Designing a minibinder for a halobacterial penicillinase repressor

The surface our binder covers on its target, a penicillinase repressor from Halobacteria, is built mostly from helices. Tryptophans and leucines form a hydrophobic patch, with acidic and basic side chains around it.

The target sequence is: MTMRDQIWNAALEQLVAKGKFKAAEVMDELDLSERQRQTVRRTLRQLEEQGWLSRESKQSGIWRLGKKGRMLLNVSEDTIDESRE

The starting binder, a helical design of 74 residues, is: SKKEKKKFEKLIKTLKKLLKKLKKKPHYNKDELEDIKMFLRLAERIAEKNPDVDPEILEEIKKYIKKIEKILEQ

Folding the sequences together gives this model.
């Protein structure tokens, strides 16, 4: 499992549970060191460029599910946070 | 609920269409396969959180993830 796969899985855990995350929460879940921080940030930006993640703003550092993921959930009509009855 | 089951069935139907398209190509685009894997992981997490999801649907999602991972490792 690649570092990108691990980061996506950790992000999904946060997105499904809370609808949003910060990079530090992904690092904590994966038990990553500060030396890997730039790798995580680069990976999150790549996922944003590909449409899997989006940011509320660059300054806040808050990540959410991107348009590509939301469009796939539109087959089910709602976001993960609204999947309840 | 019935609504959630139908939503997941539509998701599986979409996944099956994508896999049929990929099987028709003799040469897989690795970027496309990575995107499909990203999508399947999202679907897996949603299915795991919804207790009304048919367990066969969750197993089918996991099966396709394994198939894609094997292709990517060739």
């Amino acid at each position: 499992m690649t570092m990108r796969d691990q980061i996506w899985n950790a992000a999904l855990e946060q997105l499904v549970a809370k609808g949003k995350f910060k990079a530090a929460e992904v690092m904590d879940e994966l038990d990553l060191s500060e030396r890997q921080r730039q790798t995580v940030r680069r990976t999150l930006r790549q996922l944003e460029e590909q449409g899997w993640l989006s940011r509320e703003s660059k300054q806040s550092g808050i990540w959410r599910l991107g348009k590509k993921g939301r469009m796939l959930l539109n087959v089910s009509e709602d976001t993960i946070d609204e999947s309840r009855e | 609920s019935k609504k959630e089951k139908k939503k997941f069935e539509k998701l599986i139907k979409t996944l099956k269409k994508l896999l049929k398209k990929l099987k028709k190509k003799p040469h897989y685009n690795k970027d496309e396969l990575e995107d499909i894997k990203m999508f399947l992981r999202l679907a897996e997490r949603i299915a795991e959180k919804n207790p009304d999801v048919d367990p066969e649907i969750l197993e089918e999602i996991k099966k396709y993830i394994k198939k894609i991972e094997k292709i990517l490792e060739q």

Every structure and every effect on binding described here is computed, and none has been measured.

At the start, the binder's second helix supplies most of the interface. Its Met38 rests against target Arg4, Trp8, Leu47 and Trp52, and its Leu42 against target Leu12, Leu65 and Gly69. Its Glu34, Asp35, Lys37 and Arg45 form salt bridges. Each step makes mutations in the incumbent, the best binder so far, and is judged against it.

Step 1. Is the variant with methionine 38 to leucine, isoleucine 46 to glutamine and lysine 49 to glutamine predicted to bind more strongly?

Prediction: No, it appears to bind far more weakly. Besides its packing, Met38 has a backbone hydrogen bond with target Trp8, while Ile46 and Lys49 lie against target Leu73 and Val16, respectively. The variant cannot be placed reliably. Branched leucine may fit poorly where flexible methionine sits, but either glutamine could share the blame.

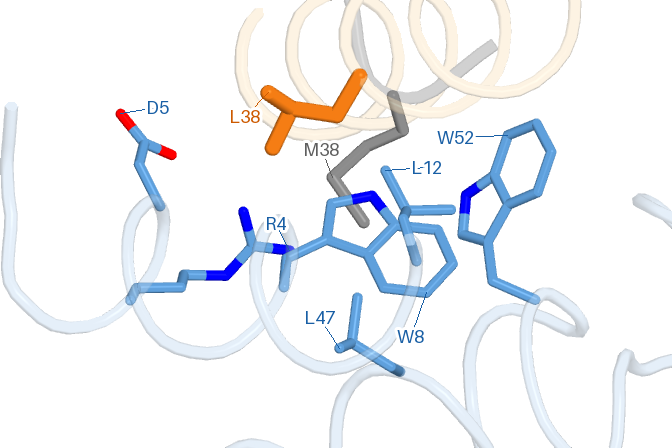
Methionine 38 to leucine beside target Trp8, Leu47 and Trp52, with the old side chain gray, the new one orange and the target's residues blue. Dashes in these pictures mark polar contacts in a single prediction; the text counts only contacts that most of the models share.

Step 2. After lysine 10 to valine, glutamate 34 to alanine and phenylalanine 39 to tryptophan, would you expect the binder to attach better?

Prediction: No, it attaches less well. Val10 finds target Ser76, and Trp39 keeps the old contact with target Leu72, but Ala34 gives up the salt bridge to target Arg4. The binder shifts, and its Met38 also loses that arginine. Both the missing charge and the larger ring are plausible causes.

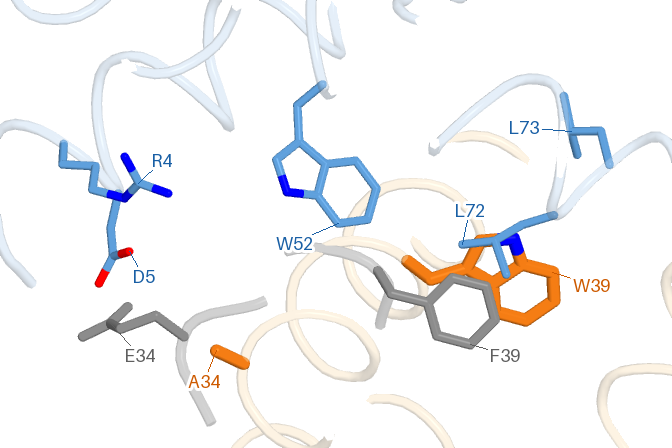
Phenylalanine 39 to tryptophan and glutamate 34 to alanine, with target Arg4, Trp52 and Leu72.

Step 3. Do glutamate 4 to serine, leucine 11 to isoleucine and methionine 38 to histidine make a weaker or stronger partner for the target?

Prediction: Much weaker, it appears. In the binder's first helix, Glu4 has no lasting contact and Leu11 only grazes target Leu72. Suspicion therefore falls on polar histidine replacing methionine beside the target's tryptophans, although no dependable bound structure emerges to check this.

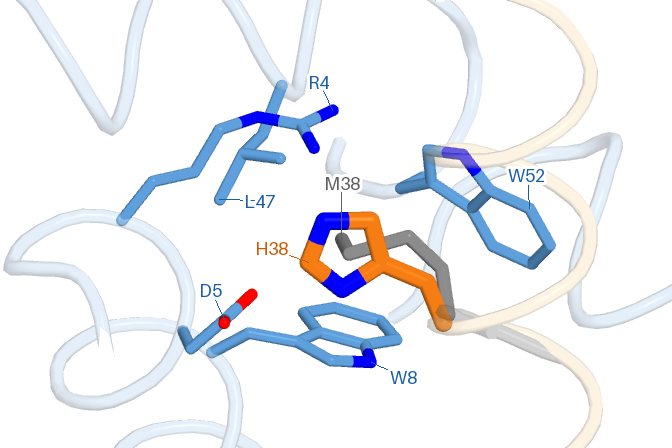
Methionine 38 to histidine, overlaid on the earlier pose, with target Trp8, Leu47 and Trp52.

Step 4. Do methionine 38 to tryptophan, phenylalanine 39 to leucine and arginine 41 to asparagine push the modelled affinity up or down?

Prediction: Down. Binder Met38 and Arg41 both lean on target Trp8, and Phe39 on target Leu72. With all of them changed, the binder's position becomes uncertain. Tryptophan may be too bulky for methionine's place, but its effect is not isolated.

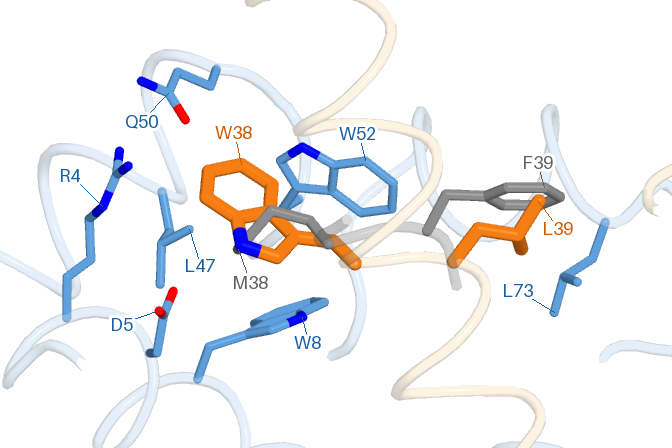
Methionine 38 to tryptophan and phenylalanine 39 to leucine, with target Trp8, Trp52 and Leu73.

Step 5. Do lysine 10 to histidine and leucine 42 to glutamate reduce the computed affinity?

Prediction: Yes, it seems to fall sharply. Binder Lys10 has no steady partner, whereas Leu42 nestles against target Leu12 and Leu65. The variant finds no convincing placement, probably because burying a carboxylate among leucines strips away its water and offers no countercharge.

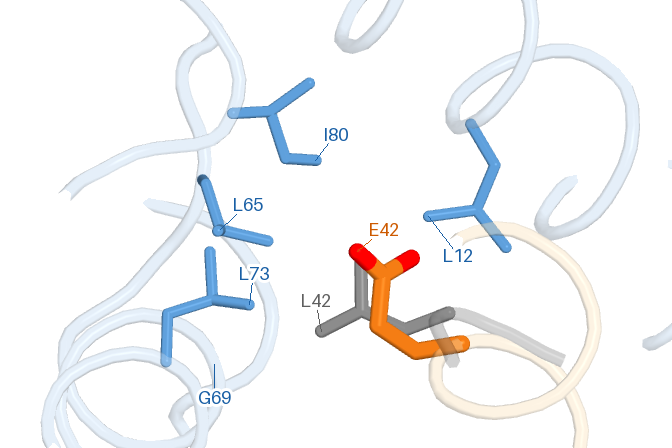
Leucine 42 to glutamate, overlaid on the earlier pose, with target Leu12, Leu65 and Leu73.

Step 6. How would you tag lysine 37 to tyrosine with phenylalanine 39 to alanine: better, worse or tie?

Prediction: Worse. Tyr37 touches target Asp5 but cannot reproduce lysine's salt bridge to it. Ala39 meets target Trp52 and leaves target Leu72, which the phenyl ring covered. Either loss could matter, and the starting design remains the incumbent.

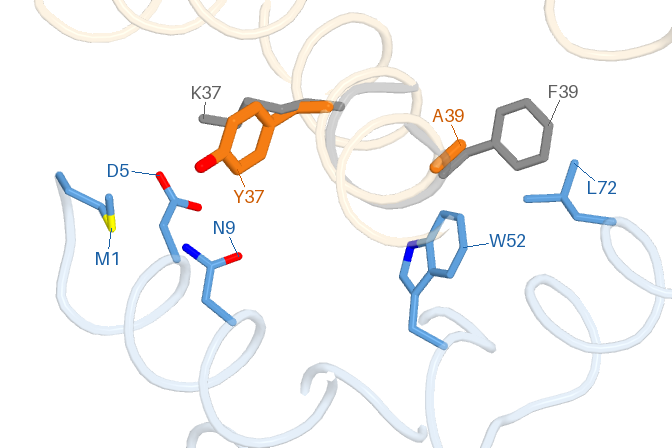
Phenylalanine 39 to alanine and lysine 37 to tyrosine, with target Asp5, Trp52 and Leu72.

Step 7. Is the variant with lysine 17 to arginine, glutamate 34 to aspartate and arginine 45 to threonine predicted to bind more strongly?

Prediction: Yes, it appears to bind far more strongly, and it becomes the incumbent. The shorter Asp34 keeps the salt bridge to target Arg4 without sitting close to the like charge of target Asp5. Thr45 loses arginine's bridge to target Glu13 but fits against target Leu12, Glu13 and Val16, and binder Lys49 takes over the bridge. Binder Leu42 trades target Gly69 for Leu73, while binder Lys37 comes near the like charge of target Arg4.

Position 17 has no steady contact before or after. Less repulsion at 34 and a snugger fit at 45 are thus the likelier explanations, though we cannot divide the credit.

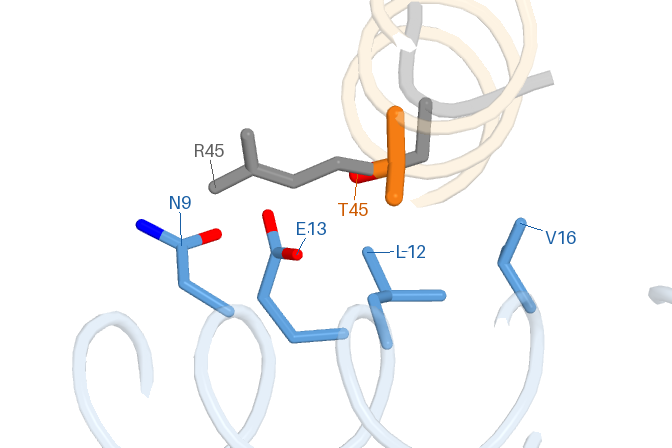
Arginine 45 to threonine, with target Leu12, Glu13 and Val16.

Step 8. After arginine 17 to proline and glutamate 48 to arginine, would you expect the binder to attach better?

Prediction: Yes, it attaches better, and both mutations are carried forward. Binder Glu48 sits near target Glu13, acid against acid, and arginine turns that repulsion into a salt bridge. Pro17 only brushes target Thr79 and Ser83, but proline can bend a helix, so it may contribute indirectly. Binder Phe8 now reaches target Val16, while binder Ile46 leaves target Leu73.

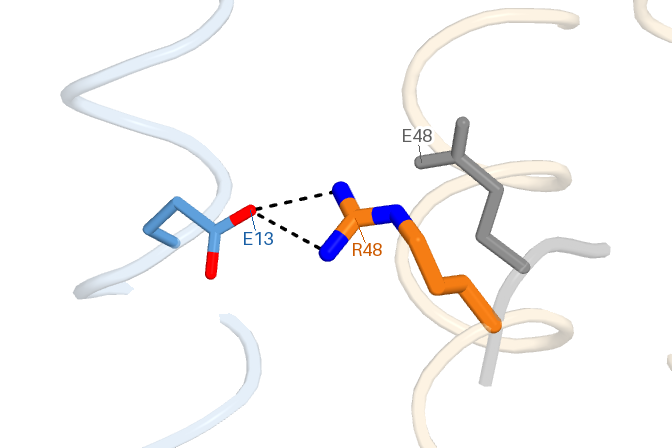
Glutamate 48 to arginine, with target Glu13.

Step 9. Do proline 17 to arginine, lysine 49 to methionine and leucine 72 to isoleucine make the binder a weaker or stronger partner?

Prediction: Weaker, it appears. Met49 lies against target Glu13 and Val16 but has no charge to pair with the glutamate. Arg17 loses proline's faint contacts, and binder Phe8 slips off target Val16. The binder's position 72, in its third helix, has no regular contact in either form, so the other mutations are the likelier causes.

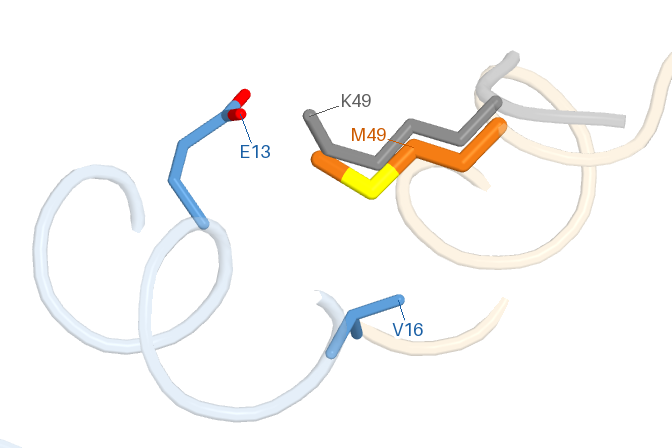
Lysine 49 to methionine, with target Glu13 and Val16.

Step 10. Do leucine 11 to alanine and proline 17 to arginine push the modelled affinity up or down?

Prediction: Down. The incumbent's Leu11 presses on target Leu73, which alanine scarcely reaches. Arg17 again finds no partner, and binder Phe8 again loses target Val16. Binder Ile46 regains target Leu73, apparently too little to offset the loosened first helix.

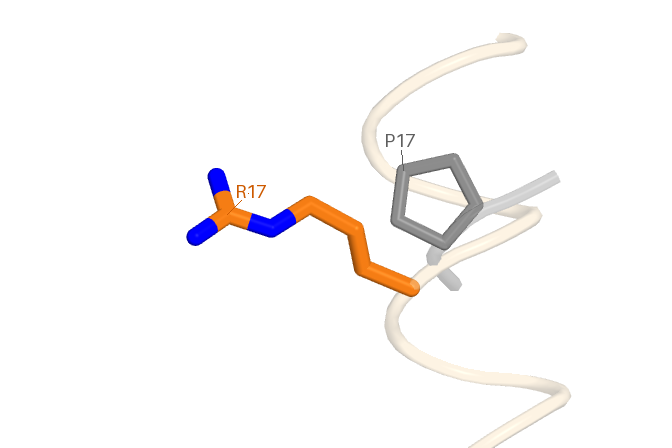
Proline 17 to arginine, with the old binder overlaid on the new pose and no target residue near enough to draw.

Step 11. Do lysine 13 to arginine and lysine 49 to methionine reduce the computed affinity?

Prediction: Yes, it seems to decrease. Binder position 13 engages nothing steadily either way. Met49 keeps target Val16 but loses the salt bridge to target Glu13, and a new contact between binder Lys10 and target Ile80 does not compensate. Together with step 9, this suggests that the charge at 49 matters.

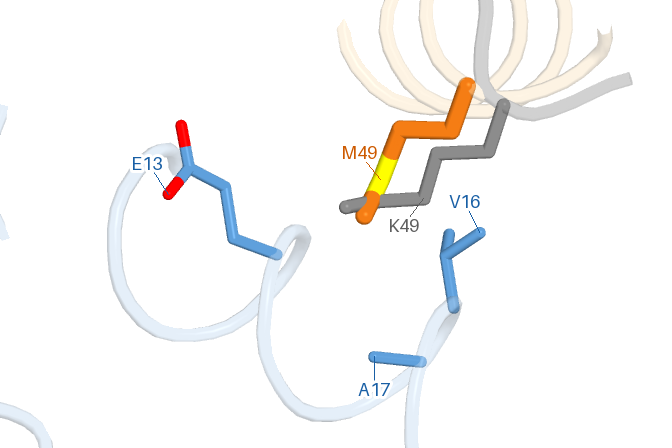
Lysine 49 to methionine, with target Glu13, Val16 and Ala17.

Step 12. Which tag suits lysine 7 to glutamine, lysine 13 to arginine and arginine 41 to phenylalanine: better, worse or tie?

Prediction: Tie, so the incumbent stays. Gln7 gains a hydrogen bond to target Asn74. Where Arg41 touches target Trp8, Phe41 also spreads over target Met1, Asp5 and Asn9. However, binder Leu11 loses target Leu73 and binder Leu42 loses target Leu65, so gains and losses may cancel.

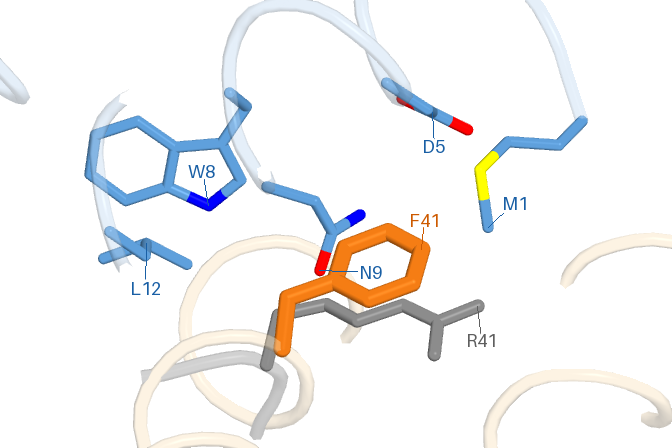
Arginine 41 to phenylalanine, with target Met1, Asp5, Trp8 and Asn9.

Step 13. Is the variant with phenylalanine 8 to leucine, proline 17 to arginine and glutamate 73 to serine predicted to bind more strongly?

Prediction: No, it appears comparable and is not kept. Leu8 misses target Val16, Arg17 just skims target Asn74, and binder position 73 remains unengaged. The binder shifts so that its Phe39 and Ile46 replace its Leu11 on target Leu73, and like charges move away from target Arg4 and Asp5. Neither Phe8 nor Pro17 seems indispensable when other contacts adjust.

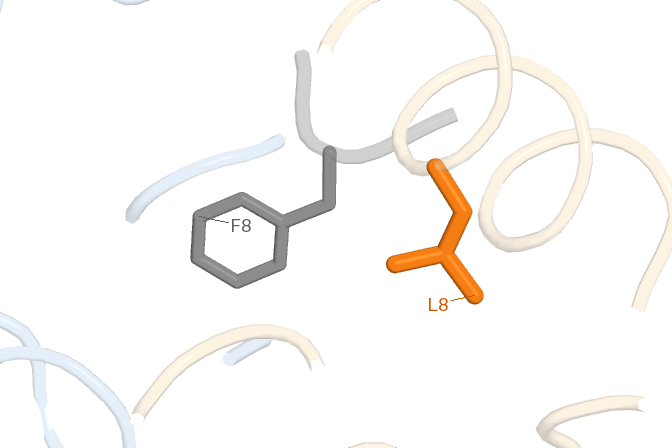
Phenylalanine 8 to leucine, with the old binder overlaid on the new pose and no target residue within drawing range.

Step 14. After proline 17 to tyrosine, phenylalanine 39 to lysine and leucine 42 to tryptophan, would you expect the binder to attach better?

Prediction: No, it attaches far less well. Trp42 still meets target Leu12, Leu65 and Leu73, Lys39 touches target Trp52 as well as Leu72, and Tyr17 holds nothing. Yet the binder moves, and its Phe8 and Ile46 both leave target Val16. The large ring may act as a wedge, and lysine's charge probably suits its hydrophobic neighbors poorly.

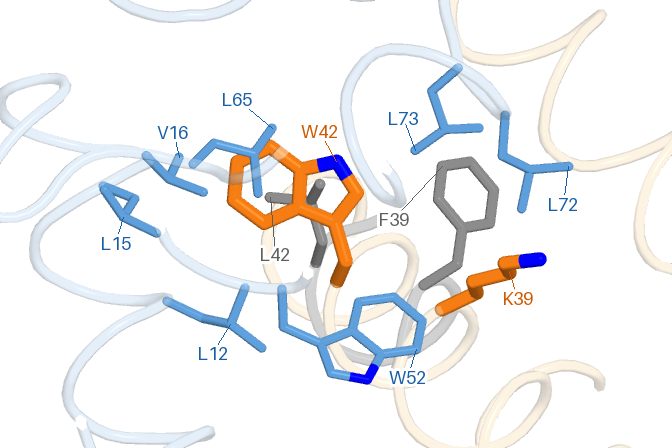
Leucine 42 to tryptophan and phenylalanine 39 to lysine, with target Leu12, Trp52, Leu65, Leu72 and Leu73.

Step 15. Do phenylalanine 39 to arginine and leucine 42 to tyrosine make a weaker or stronger partner?

Prediction: Weaker, it appears. Tyr42 keeps leucine's neighbors, and Arg39 adds target Trp52 to Leu72. Again the binder shifts, pulling its Phe8 and Ile46 off target Val16. Bulk at 42 and charge at 39 seem together to cost more than a new salt bridge from binder Arg41 to target Asp5 returns.

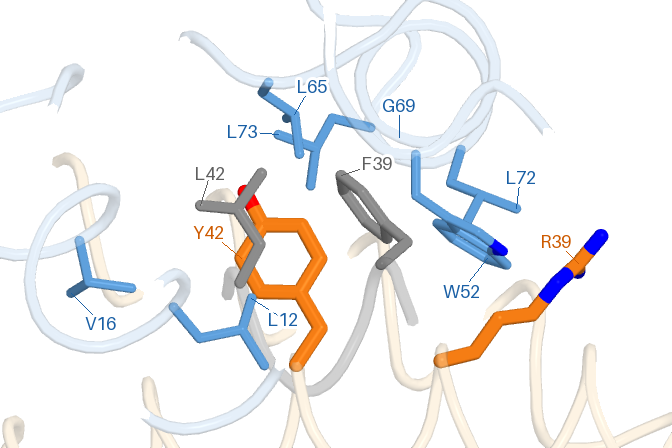
Leucine 42 to tyrosine and phenylalanine 39 to arginine, with target Leu12, Trp52, Leu65, Leu72 and Leu73.

Step 16. Do arginine 41 to asparagine and glutamate 73 to phenylalanine push the modelled affinity up or down?

Prediction: Neither direction, it seems, and the incumbent stays. Asn41 touches target Trp8 as arginine does, and binder position 73 gains a contact with target Thr2. Since asparagine is tolerated here, the loss in step 4 more likely comes from position 38 or 39.

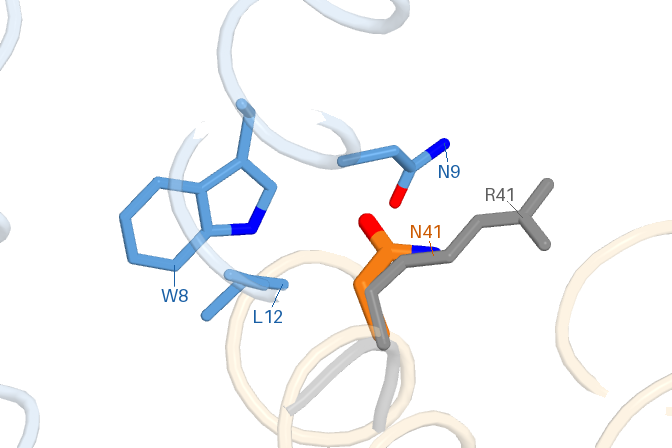
Arginine 41 to asparagine, with target Trp8, Asn9 and Leu12.

The best design overall comes from step 8. Relative to the start it carries lysine 17 to proline, glutamate 34 to aspartate, arginine 45 to threonine and glutamate 48 to arginine. It is predicted to bind far better, with a confidently modelled interface.

Its sequence is: SKKEKKKFEKLIKTLKPLLKKLKKKPHYNKDELDDIKMFLRLAETIARKNPDVDPEILEEIKKYIKKIEKILEQ

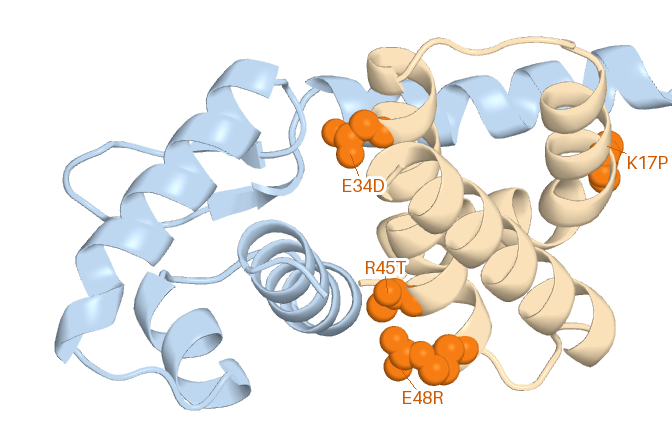
The whole final complex, with the target pale blue, the binder pale orange and the side chains that differ from the start as orange spheres.

So what does this target want from a binder? The predictions favor a second helix with well-fitted hydrophobic side chains: Met38 against target Trp8 and Trp52, Phe39 against target Leu72, and Leu42 among target Leu12, Leu65 and Leu73. Every variant that alters one of these fares worse, though always with other mutations present. The first helix lends support, with Phe8 on target Val16 and Leu11 on target Leu73.

Around that center, the predictions favor complementary charges: binder Asp34 for target Arg4, Asp35 for target Lys68, Lys37 for target Asp5, and Arg48 and Lys49 for target Glu13, with a compact threonine nearby at 45. Binder position 41 seems permissive. The changes they disfavor are replacing methionine at 38, putting charge or extra bulk at 39 or 42, and trading the salt bridges at 34, 37 or 49 for neutral side chains.